A helical minibinder against RadC

The starting design was a 68-residue minibinder that laid two helices against the DNA repair protein RadC from Betaproteobacteria.

Target sequence: MDTATIGAPLASAPHICAPAIASAIAPHEDAVIQAAMAILKARMTVPGCALSSPHVVRDFLLLQMAGLDREVFGVVFLNAQHQVIAFEVMFQGTLTQTSVYPREVLRAALKHNAAAVILAHNHPSGVITPSRADELLTQTLKSALAMVDVRVLDHMVCGHGSAYSFAEHGLLK

Starting binder sequence: SRKERREELRRLLLLLMRLLIFFAKANKDNKEIAKKIKKVIKELIKIFPKRFPGEDSDEFKEIVKALR

Helix 1 pressed L12, L15, L16, L19 and F23 into a mostly hydrophobic surface that included the target's I21, L40, V56, F60 and L63. Helix 2 ran alongside, its V40, L44 and I47 covering the target's I39, A36 and V32, and its R51 forming a salt bridge with the target's E29. All the structures and binding effects here were computed, not measured.

The first trial, L16->Y, gave a variant expected to bind less tightly than the starting design. Leucine had rested on the target's A36, L40 and L63, and tyrosine kept these while also reaching I33 and M37. The extra contacts did not explain the loss, though a bulky ring with a hydroxyl may have suited this greasy patch poorly.

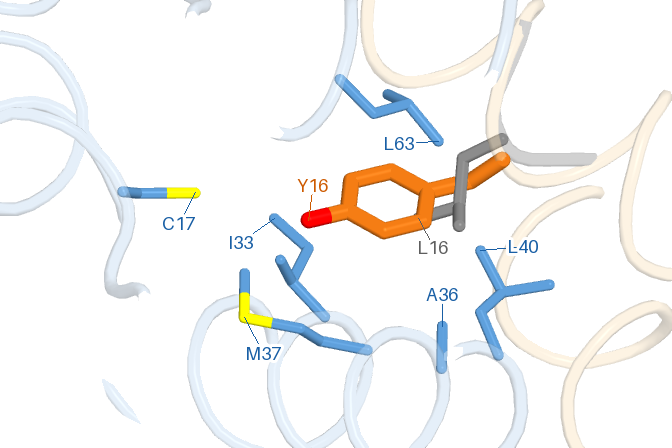
L16->Y near the target's I33, A36, M37, L40 and L63, with the old side chain gray, the new one orange and target residues blue. Each close-up shows one of several predicted models, with close polar atoms joined by dashes; the discussion ignores those that don't recur across predictions.

Predicted affinity following L15->N turned out lower. Leucine had lain across the target's D59, L62 and L63, whereas asparagine only grazed D59. The shorter, polar side chain presumably left the target's leucines uncovered.

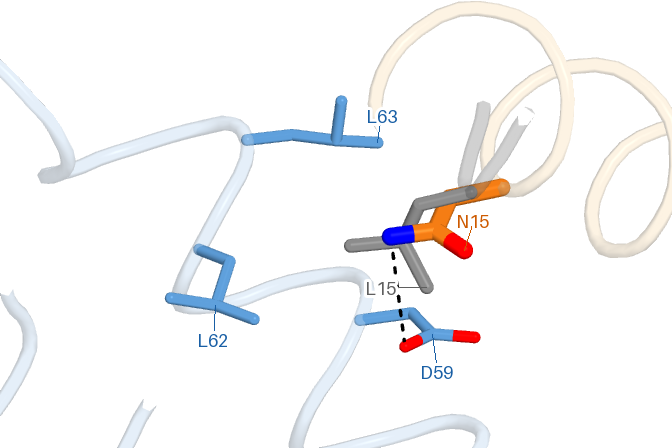
L15->N beside the target's D59, L62 and L63.

With E4->M + E8->I in place, predicted binding rose. Binder E4 had made no lasting contact, but methionine settled against the target's H160. At position 8, isoleucine gave up glutamate's hydrogen bond to the target's G67 backbone, stayed on H160 and added I21. Extending the nonpolar face of helix 1 plausibly helped, though neither substitution was tested alone. Both were carried forward in the running best.

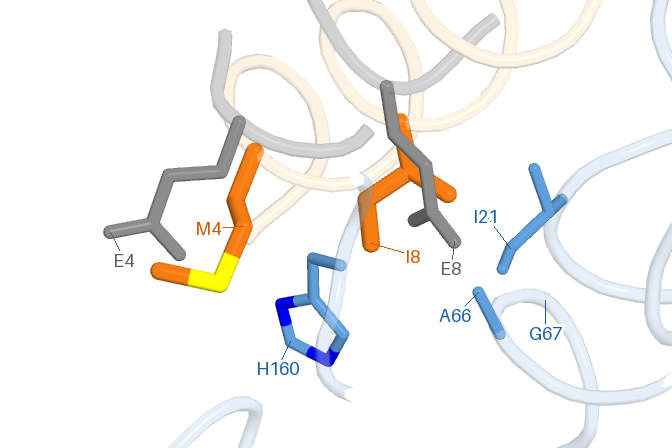
E4->M + E8->I with the target's I21, A66, G67 and H160.

R5->Y + L20->G likely disfavored complex formation, and strongly. Arginine had touched the target's A20 and I21, while tyrosine lay on I21, I25 and I33 in a shifted pose. Glycine lost leucine's light contact with the target's A36, I39 and L40. It may also have loosened the helix, but the two effects could not be separated.

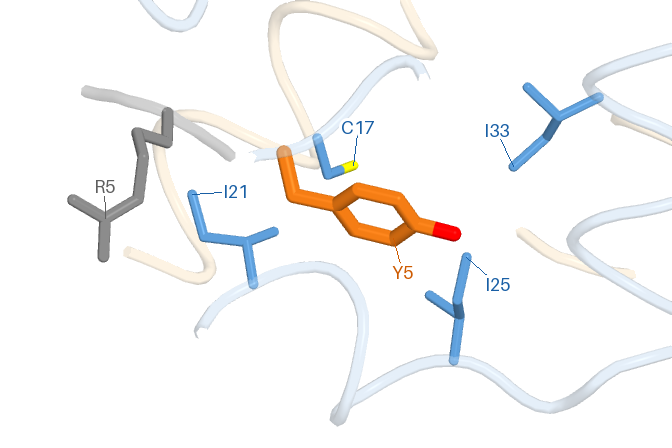
R5->Y near the target's I21, I25 and I33, with the old binder laid onto the new pose.

L9->Q + L12->V probably made a far worse binder. Glutamine left the target's I25 and hydrogen-bonded to the backbone of A20. Valine touched the target's I21 in place of I16 and L63, which leucine had reached. A new hydrogen bond apparently could not make up for the disturbed hydrophobic packing.

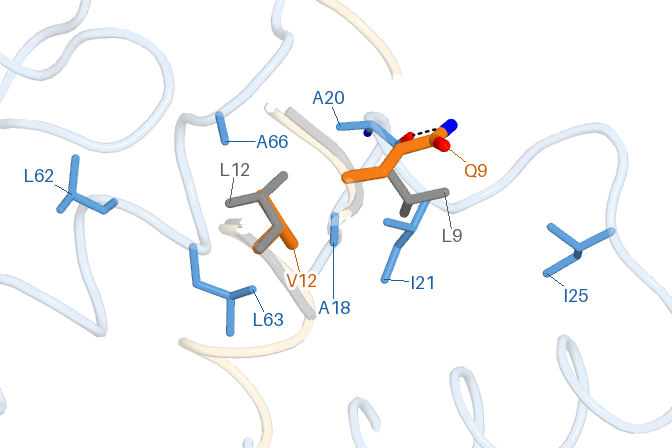
L9->Q + L12->V among the target's A20, I21, I25 and L63.

The L20->Y + I47->K variant was expected to bind far less tightly than the running best. Tyrosine found no steady partner where leucine had brushed the target. Lysine exchanged isoleucine's packing on the target's E29 and V32 for a hydrogen bond to the E29 backbone. The pose moved, and either change could have been responsible.

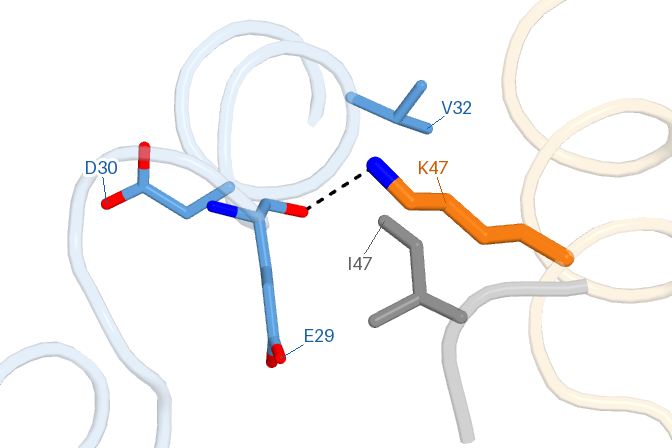
I47->K beside the target's E29, D30 and V32.

Computed affinity following L44->E came out much lower. Leucine had sat on the target's V32 and I33, and with glutamate there the binder could not be placed reliably. Burying a charge against those hydrocarbon side chains would be costly, which was the likely reason.

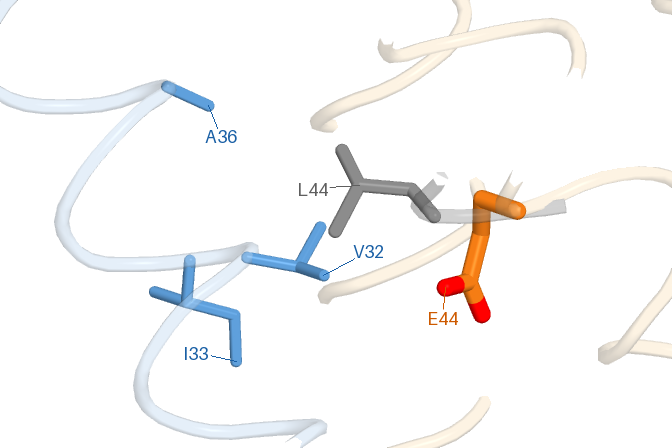
L44->E with the target's V32, I33 and A36.

With L44->D in place, predicted binding fell sharply. Again no trustworthy pose emerged. Aspartate brought the same charge to the target's V32 and I33 on a shorter side chain, suggesting that glutamate's length had not been the problem.

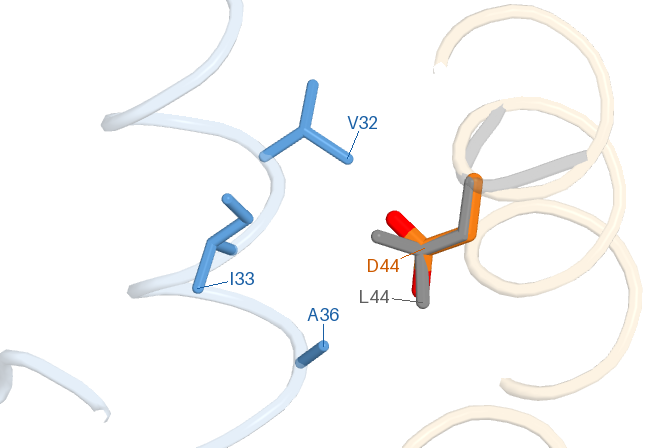
L44->D near the target's V32, I33 and A36, with the variant laid onto the earlier design's pose.

R18->E + L19->Y likely weighed heavily against complex formation. Arginine had been only lightly touching the target's D59, and glutamate, which shares that residue's charge, made no stable contact. Leucine had nestled among the target's L40, V56, D59, F60 and L63. Tyrosine kept L40 but turned toward C49 and L51 as the binder shifted. The ring may have been too large for that site, although charge repulsion could have contributed.

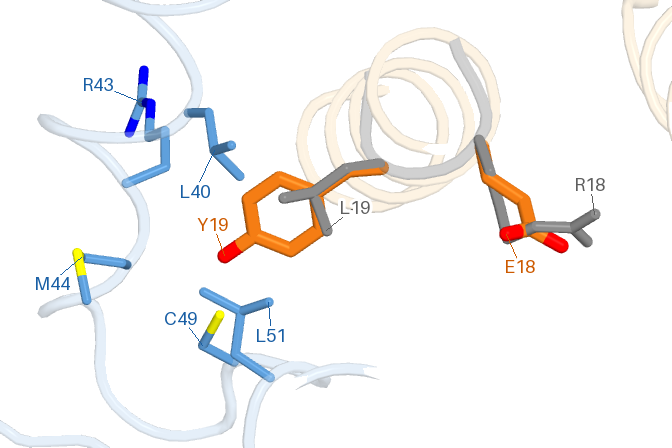
R18->E + L19->Y with the target's L40, C49 and L51, the old binder laid onto the new pose.

L16->I probably produced a much poorer binder. In the running best, this leucine touched the target's I16, A36, M37 and L63, and isoleucine retained only M37 and L63. The binder's L12 and L15 lost contacts too. The two side chains are isomers, so shape seemed to matter here, with isoleucine branching closer to the backbone. Together with the tyrosine result, this suggested a site closely fitted to leucine.

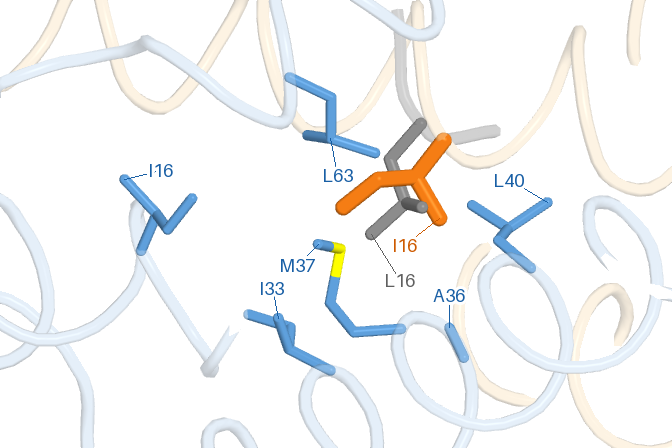
Binder L16->I among the target's I16, A36, M37 and L63.

The L19->F + I47->H variant was predicted to hold the target far more weakly than the running best. No dependable pose was found, so there were no new contacts to read. Phenylalanine may have crowded leucine's site by the target's V56 and F60, or histidine may have covered the target's V32 less well than isoleucine.

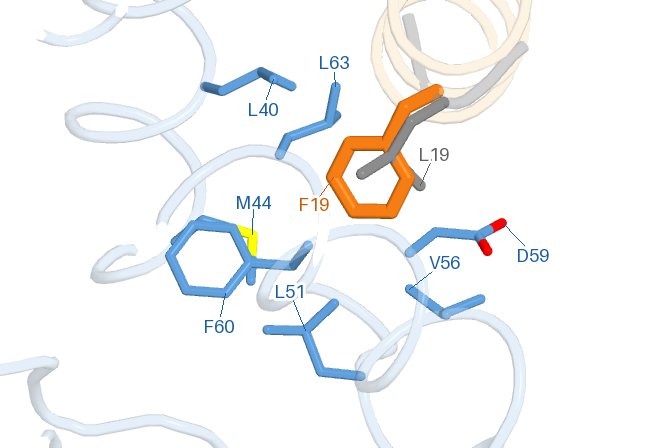
L19->F with the target's L40, V56, D59, F60 and L63.

Modelled affinity following L13->Y + L44->Q turned out far lower. Both leucines had leaned on the target's I33, and the variant had no convincing placement. A polar glutamine at position 44 fitted the pattern of the acidic substitutions, but the tyrosine might have done harm of its own.

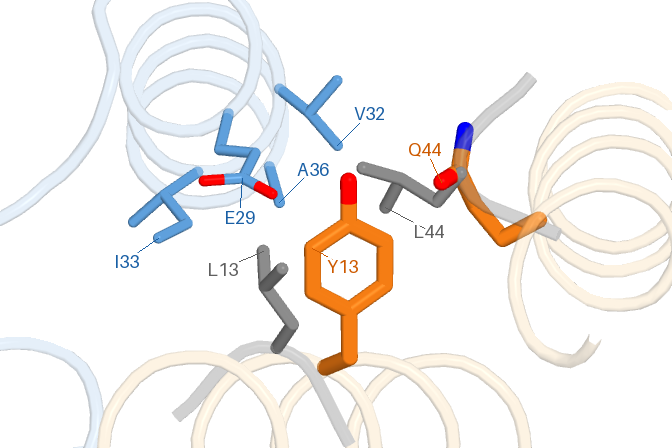
L13->Y + L44->Q around the target's V32, I33 and A36.

With L44->V in place, predicted binding fell. Valine only skimmed the target's V32 and A36, where leucine had rested firmly on V32 and I33. The loss was milder than with either acid, so this position appeared to need hydrophobic character first and sufficient reach second.

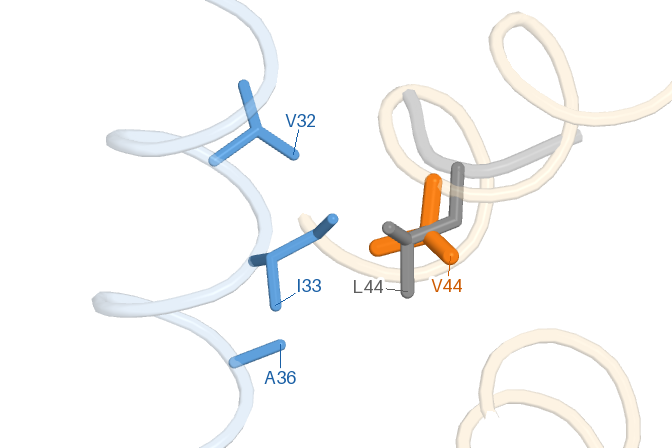
L44->V beside the target's V32, I33 and A36.

L19->F + F23->D likely disfavored the complex by a wide margin. In a displaced pose, the new phenylalanine touched the target's L40, L51 and V56 but missed D59, F60 and L63. Aspartate formed a salt bridge with the target's R43, yet surrendered the old ring's contacts with L40, M44 and V56. The charge pair seemed a poor trade for so much nonpolar contact.

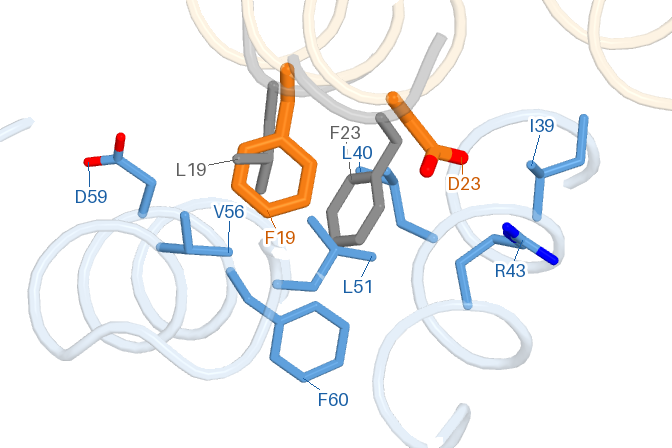
L19->F + F23->D with the target's L40, R43, L51, V56 and F60.

R51->Y probably made a better binder. Arginine had offered a salt bridge to the target's E29 and a hydrogen bond to the A24 backbone. Tyrosine lay against I25 and E29 and hydrogen-bonded to both E29 and the A26 backbone, while the binder's K50 took over the salt bridge. The gain plausibly came from adding ring packing without sacrificing polar contacts. This substitution joined the running best.

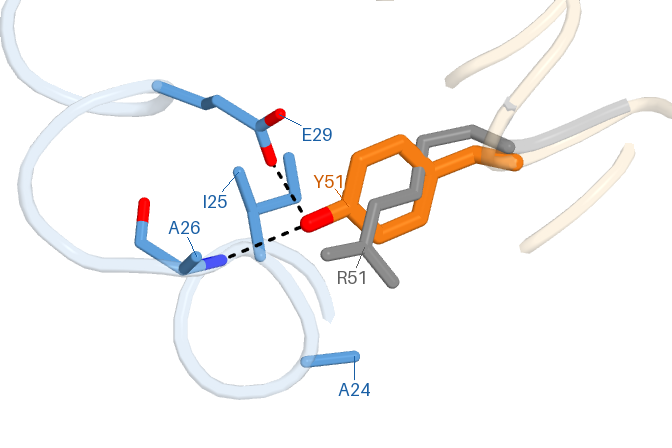
R51->Y with the target's A24, I25, A26 and E29.

The L15->Y + V40->T variant was expected to bind much less tightly than the running best. Tyrosine preserved leucine's contacts with the target's D59, L62 and L63 and added a hydrogen bond to the G161 backbone. Threonine, like valine, sat on the target's A36 and I39. The contacts did not account for the drop, though placing threonine's hydroxyl against nonpolar residues may have carried a cost.

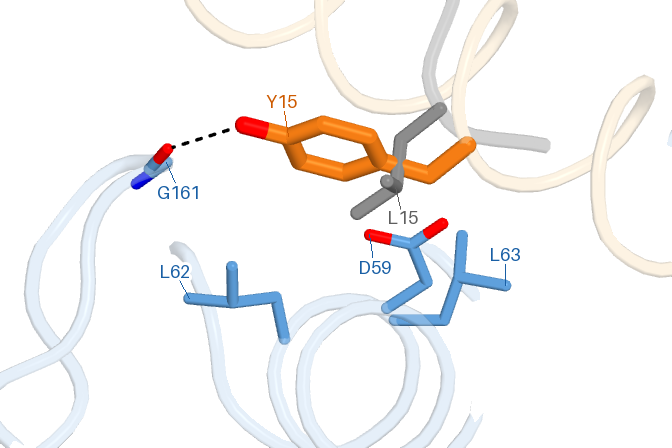
L15->Y near the target's D59, L62, L63 and G161.

Predicted affinity following R11->T + I33->L was lower. Threonine touched the target's G161 but lost arginine's hydrogen bond to the H160 backbone. The new leucine met the target's R43, as isoleucine had. The missing hydrogen bond was a reasonable suspect, but neither substitution was tried separately.

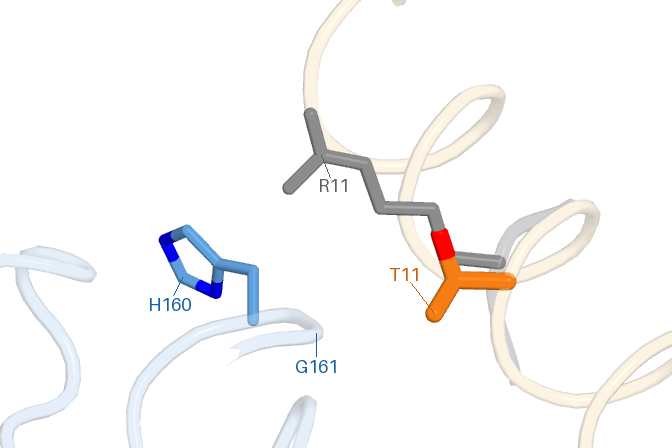
R11->T beside the target's H160 and G161.

The best design overall carried E4->M + E8->I + R51->Y. It had a confidently modelled interface and was predicted to bind far better than the start.

Final binder sequence: SRKMRREILRRLLLLLMRLLIFFAKANKDNKEIAKKIKKVIKELIKIFPKYFPGEDSDEFKEIVKALR

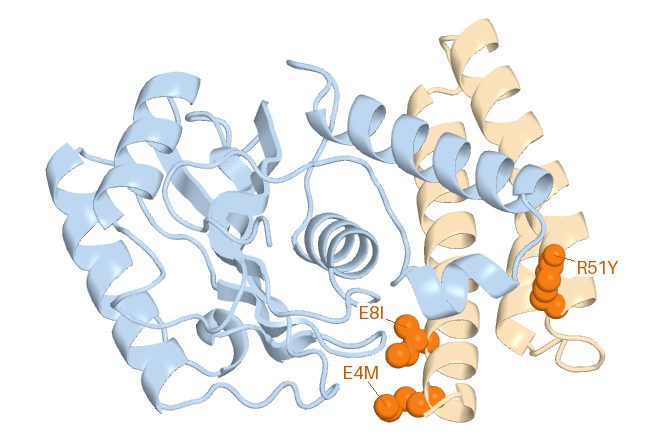
The final complex, with the target pale blue, the binder pale orange and the side chains that differ from the start as orange spheres.

Taken together, the predictions favored a hydrophobic center of closely fitting side chains. The clearest preferences were for leucine at binder position 15 over the target's L62 and L63, at 16 against A36 and M37, and at 44 by I33. Paired substitutions gave less direct support for keeping the binder's L9, L12, L13, L19, F23, V40 and I47. Of these, L19 and F23 covered the target's L40 and V56, and every variant with an aromatic ring at 19 fared far worse.

The predicted gains came at the edges. They favored methionine and isoleucine together at binder positions 4 and 8 near the target's H160, and tyrosine at 51, where it could both pack and hydrogen-bond by the target's I25, A26 and E29. The predictions argued against putting charged or polar groups in the center, changing the size or branching of its leucines, or giving up hydrophobic packing for a lone hydrogen bond or salt bridge.